# Mutational analysis of an antibody Fv against a Sushi domain-containing protein

The surface that the antibody covers on its target, a Sushi domain-containing protein from *Dreissena polymorpha*, has two parts. A strand face displaying lysine and leucine lies beneath the heavy chain, and a polar loop of asparagine, serine, threonine and aspartate meets the light chain and CDR-H3. All structures and outcomes described here come from computation, not from an assay.

Target sequence: MFLDCGSPVPTAKSTVTYGETKVGSKALVDCTIGYEINSTTDTMTCRQNGTWGPEITCFKTGLLQCV

Starting design: VH: QVQLPESGPRLVKPSETLSLTCSVSGESINNWKSIWTWIRQHPGKGLEWIGNIFSASLTRYSPSLKTRLTISIDTSKNQFYLRLNSATAADTAVYYCARLSLIDETENTDYFGMDVWGQGTTVTVSS VL: DIVMTQSPLSLPVTPGEPASISCRSSQSSPSEIRSKLVDWYLQKPGQSPQLLIYLASNRASGVPDRFSGSGSGTYFTLKISRVEAEDVGVYYCMQNIKNRLTFGQGTKVEIK

The predicted pose of the binder on its target:
């Protein structure tokens, strides 16, 4: 019995494109206009423990800056 | 050792489809740590990204080529493919396949780099 | 669209001397993590490209420590502390954002 991560749940201001949900599958994250990804990758993998990772979130453009 | 020989016709006529095969040896094409990539290099010019294939149903394409481009995978043959419709002389280039592999994996971070490249195959589009 | 601009485009060097190549991106990410998504590749004469540096400053496996990278945001530098004859070829920077890969024009390094 292979683990299945299920459909990835989009975070706020994101969409997720995917096909299969079994261990080893990939999912692609895109952010809504005005938001951008704050991680080294926009690709999640269905990991051996049955969860999608890494966690990828969308941040509003400019929220990571200080005044 | 992983090798990625490219193959396909070296001469393509204008308006026809440019079709190439990348044969993956030394690794399963289903390896979850790998993303498969096409890159080209025009004569006397630099490198240009064409697209990635993540799975049979999951691709990302260069916006400039997207309307003419299909990248596909055949897991039973351990191969992935490039099809570029409506070829023109501007598509004349050396075409590379490459492995975009997971080279830095930590908690909540992944990074993929192109650590293995094919030897390249020259495709000329002319009458 | 991202444009990566390298300087210089041609770099004649003397063996044993240092060399430096710069790369400027037309797009800056406000994210600290994504501001470092630049890799460096070397294409030696007659060969396929090979990965040298990833994430602006990390050497790929097997790359000699005379190669170093730095930078973030819109400006990146590759340095060779002591050029060797085997280091000739064309160097490319590349920005990897949203799994879109944009290469610079290349810098041809050759022996004087």
């Amino acid at each position: 019995m292979f683990l299945d991560c299920g459909s990835p749940v989009p975070t706020a201001k994101s969409t997720v494109t995917y096909g299969e949900t079994k261990v080893g599958s990939k999912a692609l994250v895109d952010c809504t206009i005005g938001y951008e990804i704050n991680s080294t990758t926009d690709t999640m993998t269905c990991r051996q423990n049955g969860t999608w990772g890494p966690e990828i979130t969308c941040f509003k453009t400019g929220l990571l800056q200080c005044v | 050792q992983v090798q990625l020989p490219e193959s396909g016709p070296r001469l393509v006529k204008p308006s026809e489809t440019l079709s190439l095969t990348c044969s993956v040896s030394g690794e399963s094409i289903n390896n979850w740590k790998s993303i498969w990539t096409w890159i080209r290099q025009h004569p006397g010019k630099g490198l240009e990204w064409i697209g990635n294939i993540f799975s049979a149903s999951l691709t990302r394409y260069s916006p400039s080529l997207k309307t003419r481009l299909t990248i596909s995978i055949d897991t039973s043959k351990n191969q992935f493919y490039l099809r570029l419709n409506s070829a023109t002389a501007a598509d004349t280039a050396v075409y590379y396949c490459a492995r975009l592999s997971l080279i830095d994996e930590t908690e909540n971070t992944d990074y993929f780099g192109m650590d293995v490249w094919g030897q390249g195959t020259t495709v000329t589009v002319s009458s | 669209d991202i444009v990566m601009t390298q300087s210089p485009l041609s770099l004649p060097v003397t063996p044993g001397e240092p060399a430096s190549i710069s790369c400027r991106s037309s797009q800056s990410s406000p994210s600290e993590i994504r501001s470092k998504l630049v890799d460096w590749y070397l294409q030696k004469p007659g060969q396929s490209p090979q990965l040298l540096i990833y994430l602006a400053s990390n050497r790929a496996s097997g790359v000699p420590d005379r190669f170093s990278g730095s930078g973030s945001g819109t400006y990146f530098t590759l340095k060779i502390s002591r050029v060797e004859a085997e280091d000739v070829g064309v160097y490319y920077c590349m920005q990897n954002i949203k799994n879109r890969l944009t290469f610079g024009q290349g810098t041809k390094v050759e022996i004087k």

Numbering is sequential along each chain. Antibody residues are labelled heavy or light, and unlabelled residues belong to the target. Each round mutates the template, the best design so far.

## 1. Heavy Y111G + light L37F

Heavy Tyr111 in CDR-H3 grazes Thr40, while light Leu37 in CDR-L1 rests against it. With both mutations in place, the target is predicted to be engaged far worse than by the template. No reliable complex emerges, so the effects of removing one ring and adding another near Thr40 cannot be separated.

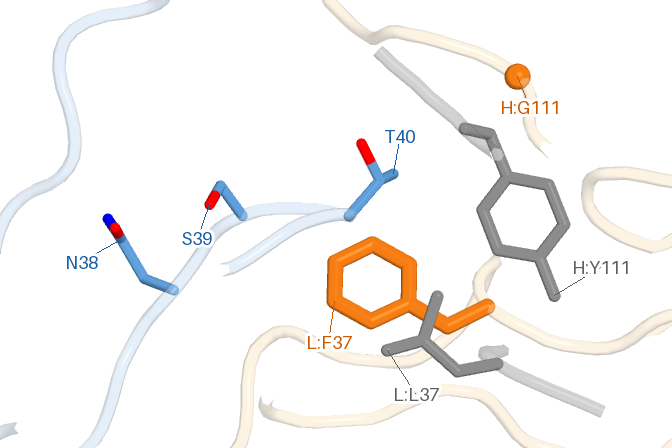
Light L37F + heavy Y111G beside Asn38, Ser39 and Thr40, with old side chains gray, new ones orange and target residues blue. Dashes in these pictures mark polar contacts in a single prediction; the text follows the consensus of the predictions, so the two can differ.

## 2. Heavy I35D + heavy F54I

Heavy Ile35 in CDR-H1 contacts Lys26, and heavy Phe54 in CDR-H2 covers Lys26, Leu28 and Thr43. Predicted affinity decreases relative to the template. The aspartate forms a salt bridge with Lys26 and the new isoleucine retains Lys26 and Leu28, but heavy Arg60 loses Leu28 and Asp30. The added charge pair may not repay the disturbed packing, though neither mutation is isolated.

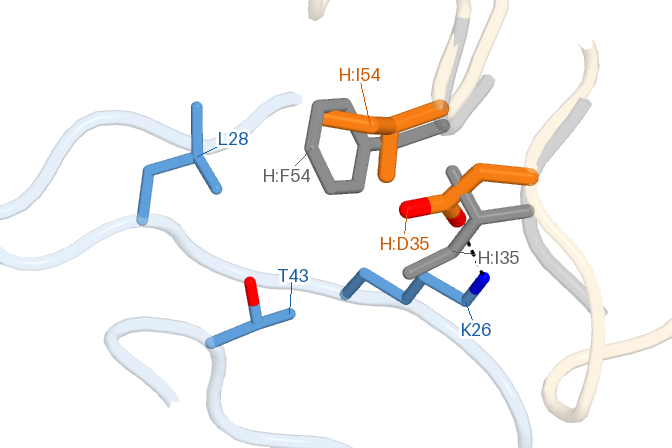
Heavy F54I + heavy I35D with Lys26, Leu28 and Thr43.

## 3. Heavy L58K + light S31Y

Heavy Leu58 in CDR-H2 lies against Thr17, Tyr18, Lys26 and Leu28, and light Ser31 in CDR-L1 hydrogen-bonds to Asn38. The computed effect on binding is strongly unfavorable. The antibody cannot be placed with confidence, but a plausible cause is the positive charge introduced into a packed site beside Lys26.

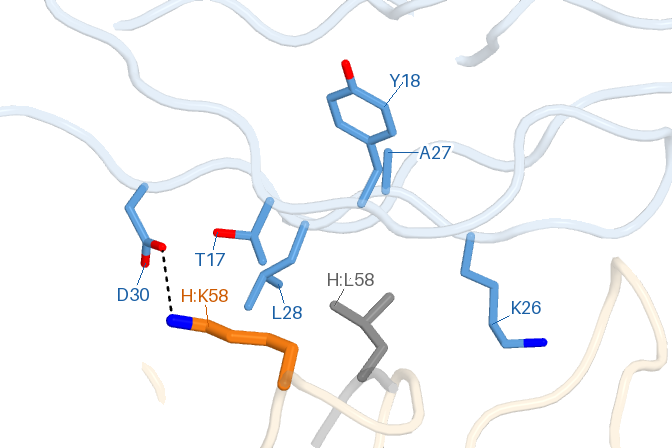
Heavy L58K among Thr17, Tyr18, Lys26 and Leu28.

## 4. Heavy S57N

Heavy Ser57 in CDR-H2 only brushes Gly19. The binding prediction is no change. Asparagine finds no lasting partner, suggesting a peripheral position.

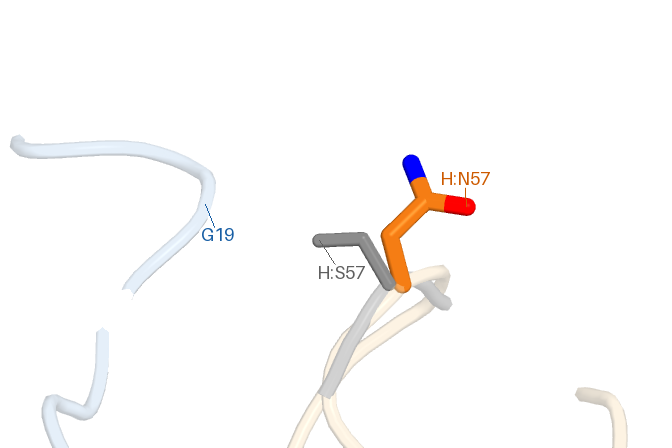
Heavy S57N near Gly19.

## 5. Heavy F54L + light S31Y

Heavy Phe54 spans Lys26, Leu28 and Thr43, while light Ser31 bonds to Asn38. With this pair, the modelled target is engaged about as well as by the template. Leucine preserves the ring's contacts, and tyrosine lies against Asn38 and Phe59. Tolerance of the tyrosine here points to heavy L58K as the likelier problem in round 3.

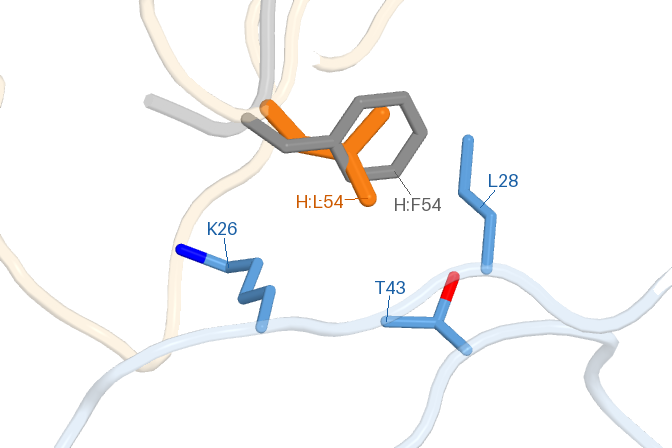
Heavy F54L with Lys26, Leu28 and Thr43.

## 6. Heavy S57L + heavy D110N

Heavy Ser57 skims Gly19. Heavy Asp110 in CDR-H3 makes a salt bridge with Arg47, a backbone hydrogen bond to Thr40 and a contact with Pro54. Computed affinity falls. The leucine has no stable contact, and asparagine keeps Thr40 and Pro54 but loses the salt bridge. Since heavy position 57 appears peripheral, the missing charge is the probable cause.

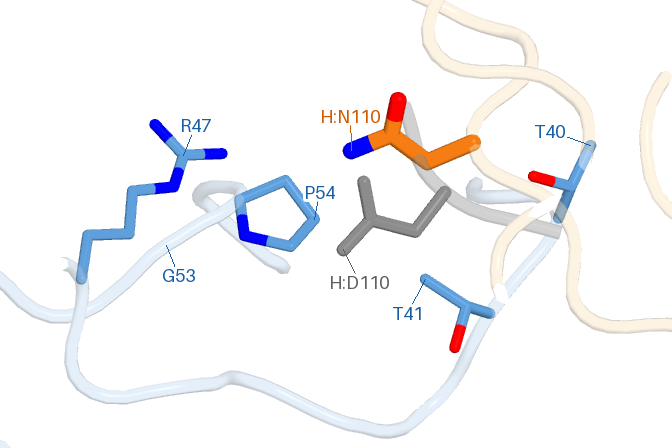
Heavy D110N with Thr40, Arg47 and Pro54.

## 7. Light R34W

Light Arg34 in CDR-L1 leans on Ile37 and hydrogen-bonds to the Ser39 backbone. The mutation is predicted to be unfavorable for binding. Tryptophan keeps that bond but shifts from Ile37 to Glu36, while light Ser31 releases Asn38 and light Ile33 trades Thr40 for Asn38. The bulky indole may fit this stretch poorly.

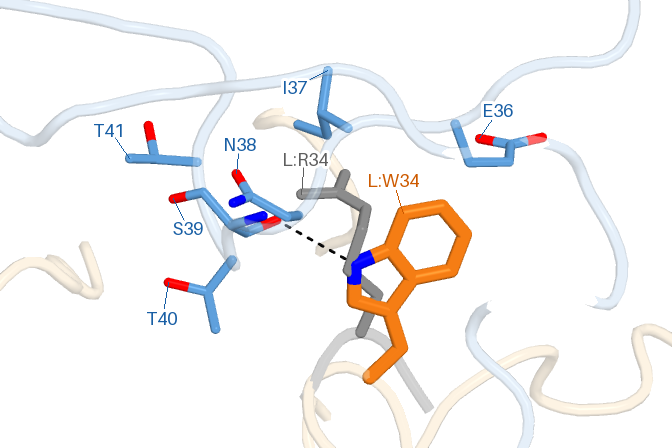
Light R34W along the target segment from Glu36 to Thr41.

## 8. Heavy F54L + light S31A

Heavy Phe54 again starts on Lys26, Leu28 and Thr43, and light Ser31 on Asn38. The computed result is essentially unchanged binding. Leucine holds the same partners, and alanine touches Phe59 in place of the Asn38 hydrogen bond, which therefore seems dispensable.

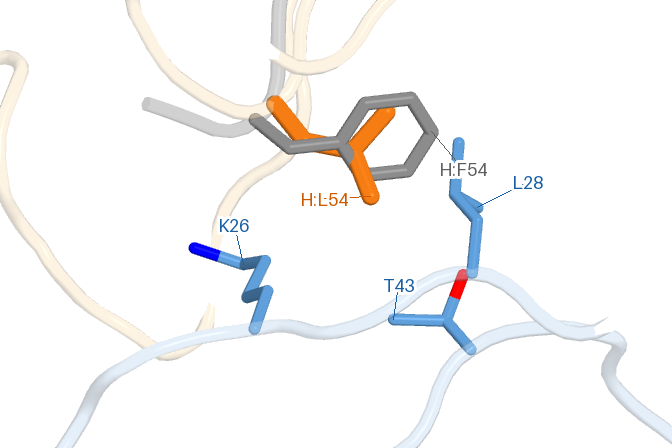
Heavy F54L beside Lys26, Leu28 and Thr43.

## 9. Light R34H

Light Arg34 contacts Ile37 and the Ser39 backbone. With histidine in place, the target is expected to be held about as well as by the template. Histidine touches Glu36 and Ile37 and bonds to the Ile37 and Ser39 backbones. Light Ser31 and light Ile33 lose the same contacts as in round 7, so keeping Ile37 may be what distinguishes histidine from tryptophan.

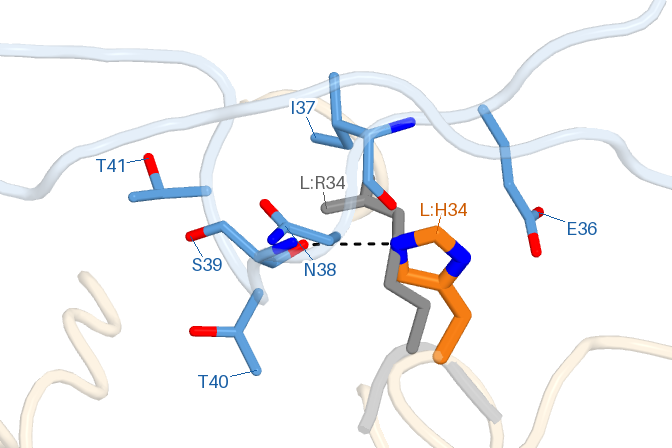
Light R34H along the target segment from Glu36 to Thr41.

## 10. Light P30H

Light Pro30 in CDR-L1 lightly meets Glu36, Gly62, Leu64 and Gln65. Predicted affinity is maintained. Histidine adds a backbone hydrogen bond to Glu36 and contacts Phe59, Thr61 and Gly62, but these apparently bring little net benefit.

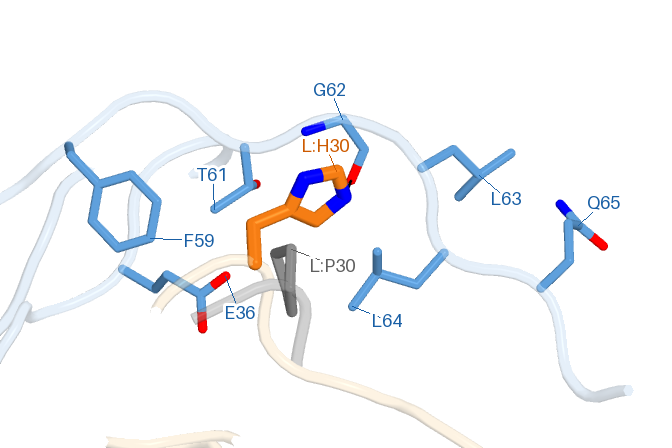
Light P30H with Glu36, Phe59, Thr61 and Gly62.

## 11. Heavy Y111D

Heavy Tyr111 makes only marginal contact with Thr40. The modelled effect on binding is neutral. Aspartate is equally marginal, and light Ser31 loses its bond to Asn38. The ring seems unnecessary in this template, so round 1 may instead reflect glycine's flexibility, crowding by light Phe37, or both.

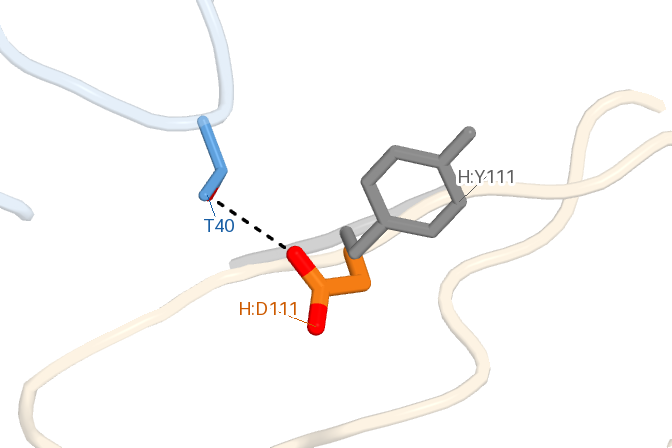
Heavy Y111D near Thr40.

## 12. Heavy W32S + light L37V

Heavy Trp32 in CDR-H1 covers Gly24 and Thr45 and makes a backbone hydrogen bond to Lys26, while light Leu37 contacts Thr40. The binding prediction is a gain, and this variant becomes the template.

Serine keeps Gly24 and the backbone bond but leaves Thr45. Valine still touches Thr40, which gains packing from heavy Tyr111 and light Leu55 and a bond from light Arg34 to its backbone. Smaller side chains may let the antibody close around Thr40, although neither mutation can be credited alone.

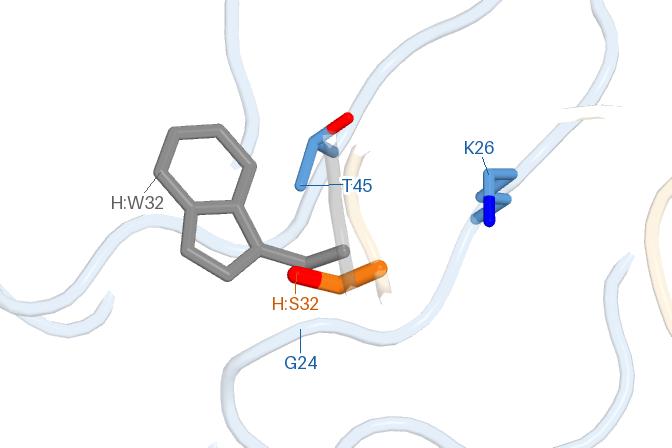
Heavy W32S with Gly24, Lys26 and Thr45.

## 13. Light N99M

Light Asn99 in CDR-L3, initially paired with Asp42, hydrogen-bonds to Asp30 in the current template. With methionine in place, predicted engagement of the target is far worse. Methionine lies against Asp42 without a hydrogen bond, and heavy Ser34 loses its backbone bond to Lys26. This acidic patch probably needs a polar hydrogen-bond donor.

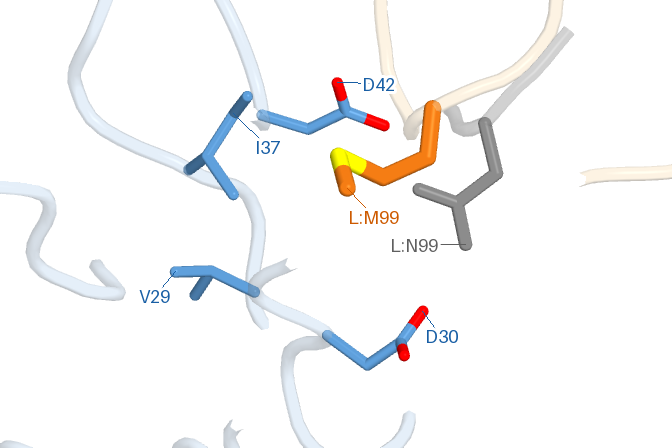
Light N99M with Val29, Asp30, Ile37 and Asp42.

## 14. Light P30R

Light Pro30 now rests against Glu36 and Phe59. Computed affinity stays near that of the template. Arginine contacts Phe59 and Gly62, while light Lys98 loses a salt bridge with Glu36 and light Arg34 its packing against Ser39. As with histidine, the position appears permissive.

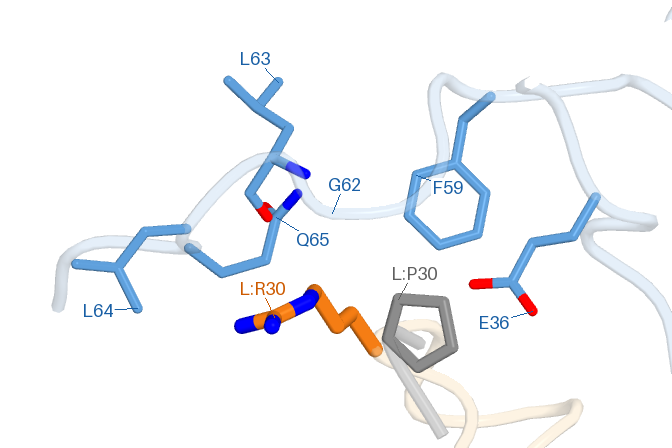
Light P30R with Glu36, Phe59 and Gly62.

## 15. Heavy F54Y

Heavy Phe54 sits over Lys26, Leu28 and Thr43. The predicted effect on binding is favorable, and the mutation joins the template. Tyrosine retains Lys26 and Leu28 but not Thr43, so the contacts do not explain the gain. Its hydroxyl may suit the partly polar surroundings while its ring preserves packing.

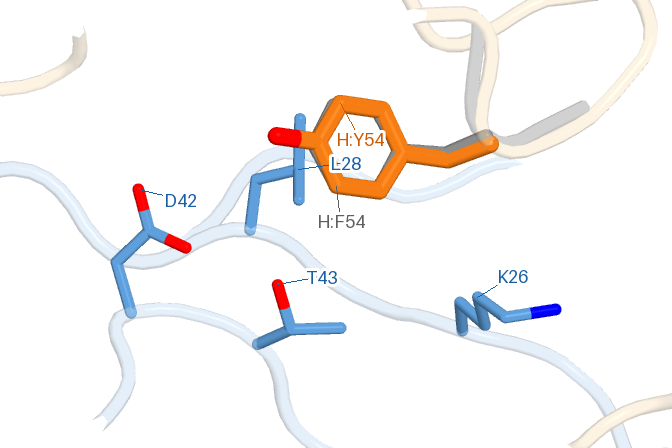
Heavy F54Y with Lys26, Leu28, Asp42 and Thr43.

## 16. Heavy Y54D

Heavy Tyr54 lies against Lys26 and Leu28. The binding prediction is a large loss. No dependable complex is obtained, but a short carboxylate would presumably cover Leu28 and the aliphatic stem of Lys26 poorly, and might be repelled by Asp42.

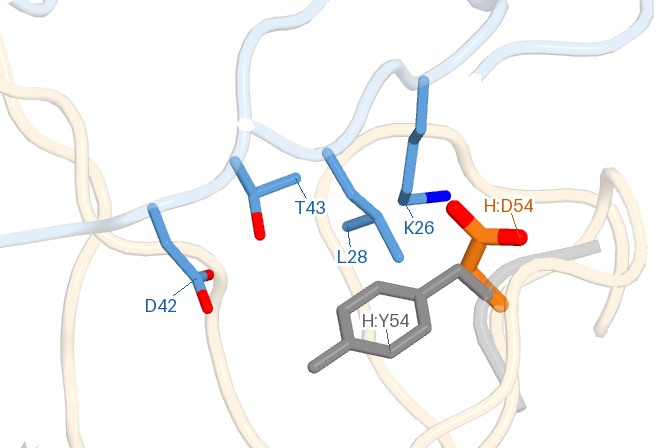
Heavy Y54D laid onto the template's pose, with Lys26, Leu28, Asp42 and Thr43.

## 17. Heavy T109A + light S31N

Heavy Thr109 in CDR-H3 grazes Thr40, and light Ser31 bonds to Asn38. With both mutations, the target is predicted to be engaged worse than by the template. Alanine remains marginal, while asparagine contacts Glu36 and Leu64 and bonds to the Ile37 backbone. Despite further new contacts nearby, heavy Ile35 loses Lys26, heavy Arg60 the Val29 backbone and light Asn99 Asp30. The pair may shift the antibody away from the strand face.

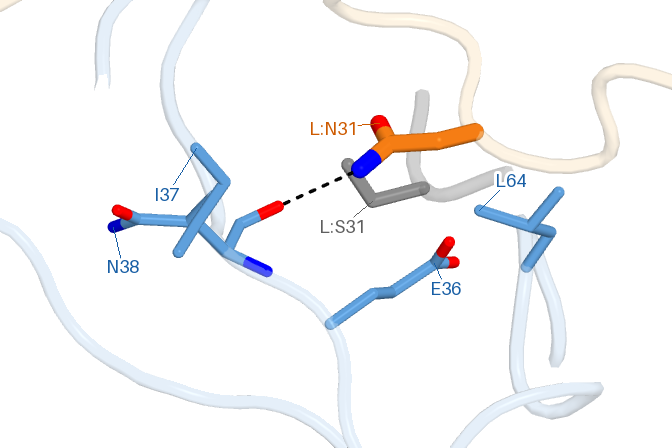
Light S31N with Glu36, Ile37, Asn38 and Leu64.

## The final design and the target's preferences

The best design comes from round 15 and carries heavy W32S + heavy F54Y + light L37V. Its interface is confidently modelled, and its predicted binding is far better than that of the starting design.

Final design: VH: QVQLPESGPRLVKPSETLSLTCSVSGESINNSKSIWTWIRQHPGKGLEWIGNIYSASLTRYSPSLKTRLTISIDTSKNQFYLRLNSATAADTAVYYCARLSLIDETENTDYFGMDVWGQGTTVTVSS VL: DIVMTQSPLSLPVTPGEPASISCRSSQSSPSEIRSKVVDWYLQKPGQSPQLLIYLASNRASGVPDRFSGSGSGTYFTLKISRVEAEDVGVYYCMQNIKNRLTFGQGTKVEIK

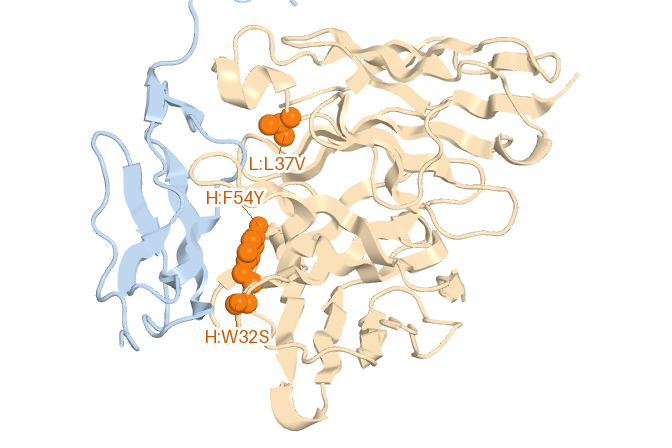
The whole final complex, with the target pale blue, the antibody pale orange and side chains that differ from the start as orange spheres.

On the strand face, the predictions favor uncharged packing over Lys26 and Leu28, supplied by heavy Ile35, heavy Leu58 and heavy position 54, where tyrosine is the best residue tried. The charged residues nearby appear to want complementary partners: heavy Arg60 for Asp30 and Asp42, light Asn99 for Asp30, and heavy Asp110 for Arg47.

Along the polar loop, they favor close packing around Thr40, and arginine or histidine at light position 34 to reach both Ile37 and the loop backbone. The smaller light Val37 and heavy Ser32 are favored as a pair, while heavy position 57 and light position 30 tolerate change without evident benefit.

The predictions argue against aspartate at heavy position 54, methionine at light position 99 and tryptophan at light position 34. Less directly, because the evidence comes from paired mutations, they also discourage lysine at heavy position 58 and removal of the charge on heavy Asp110.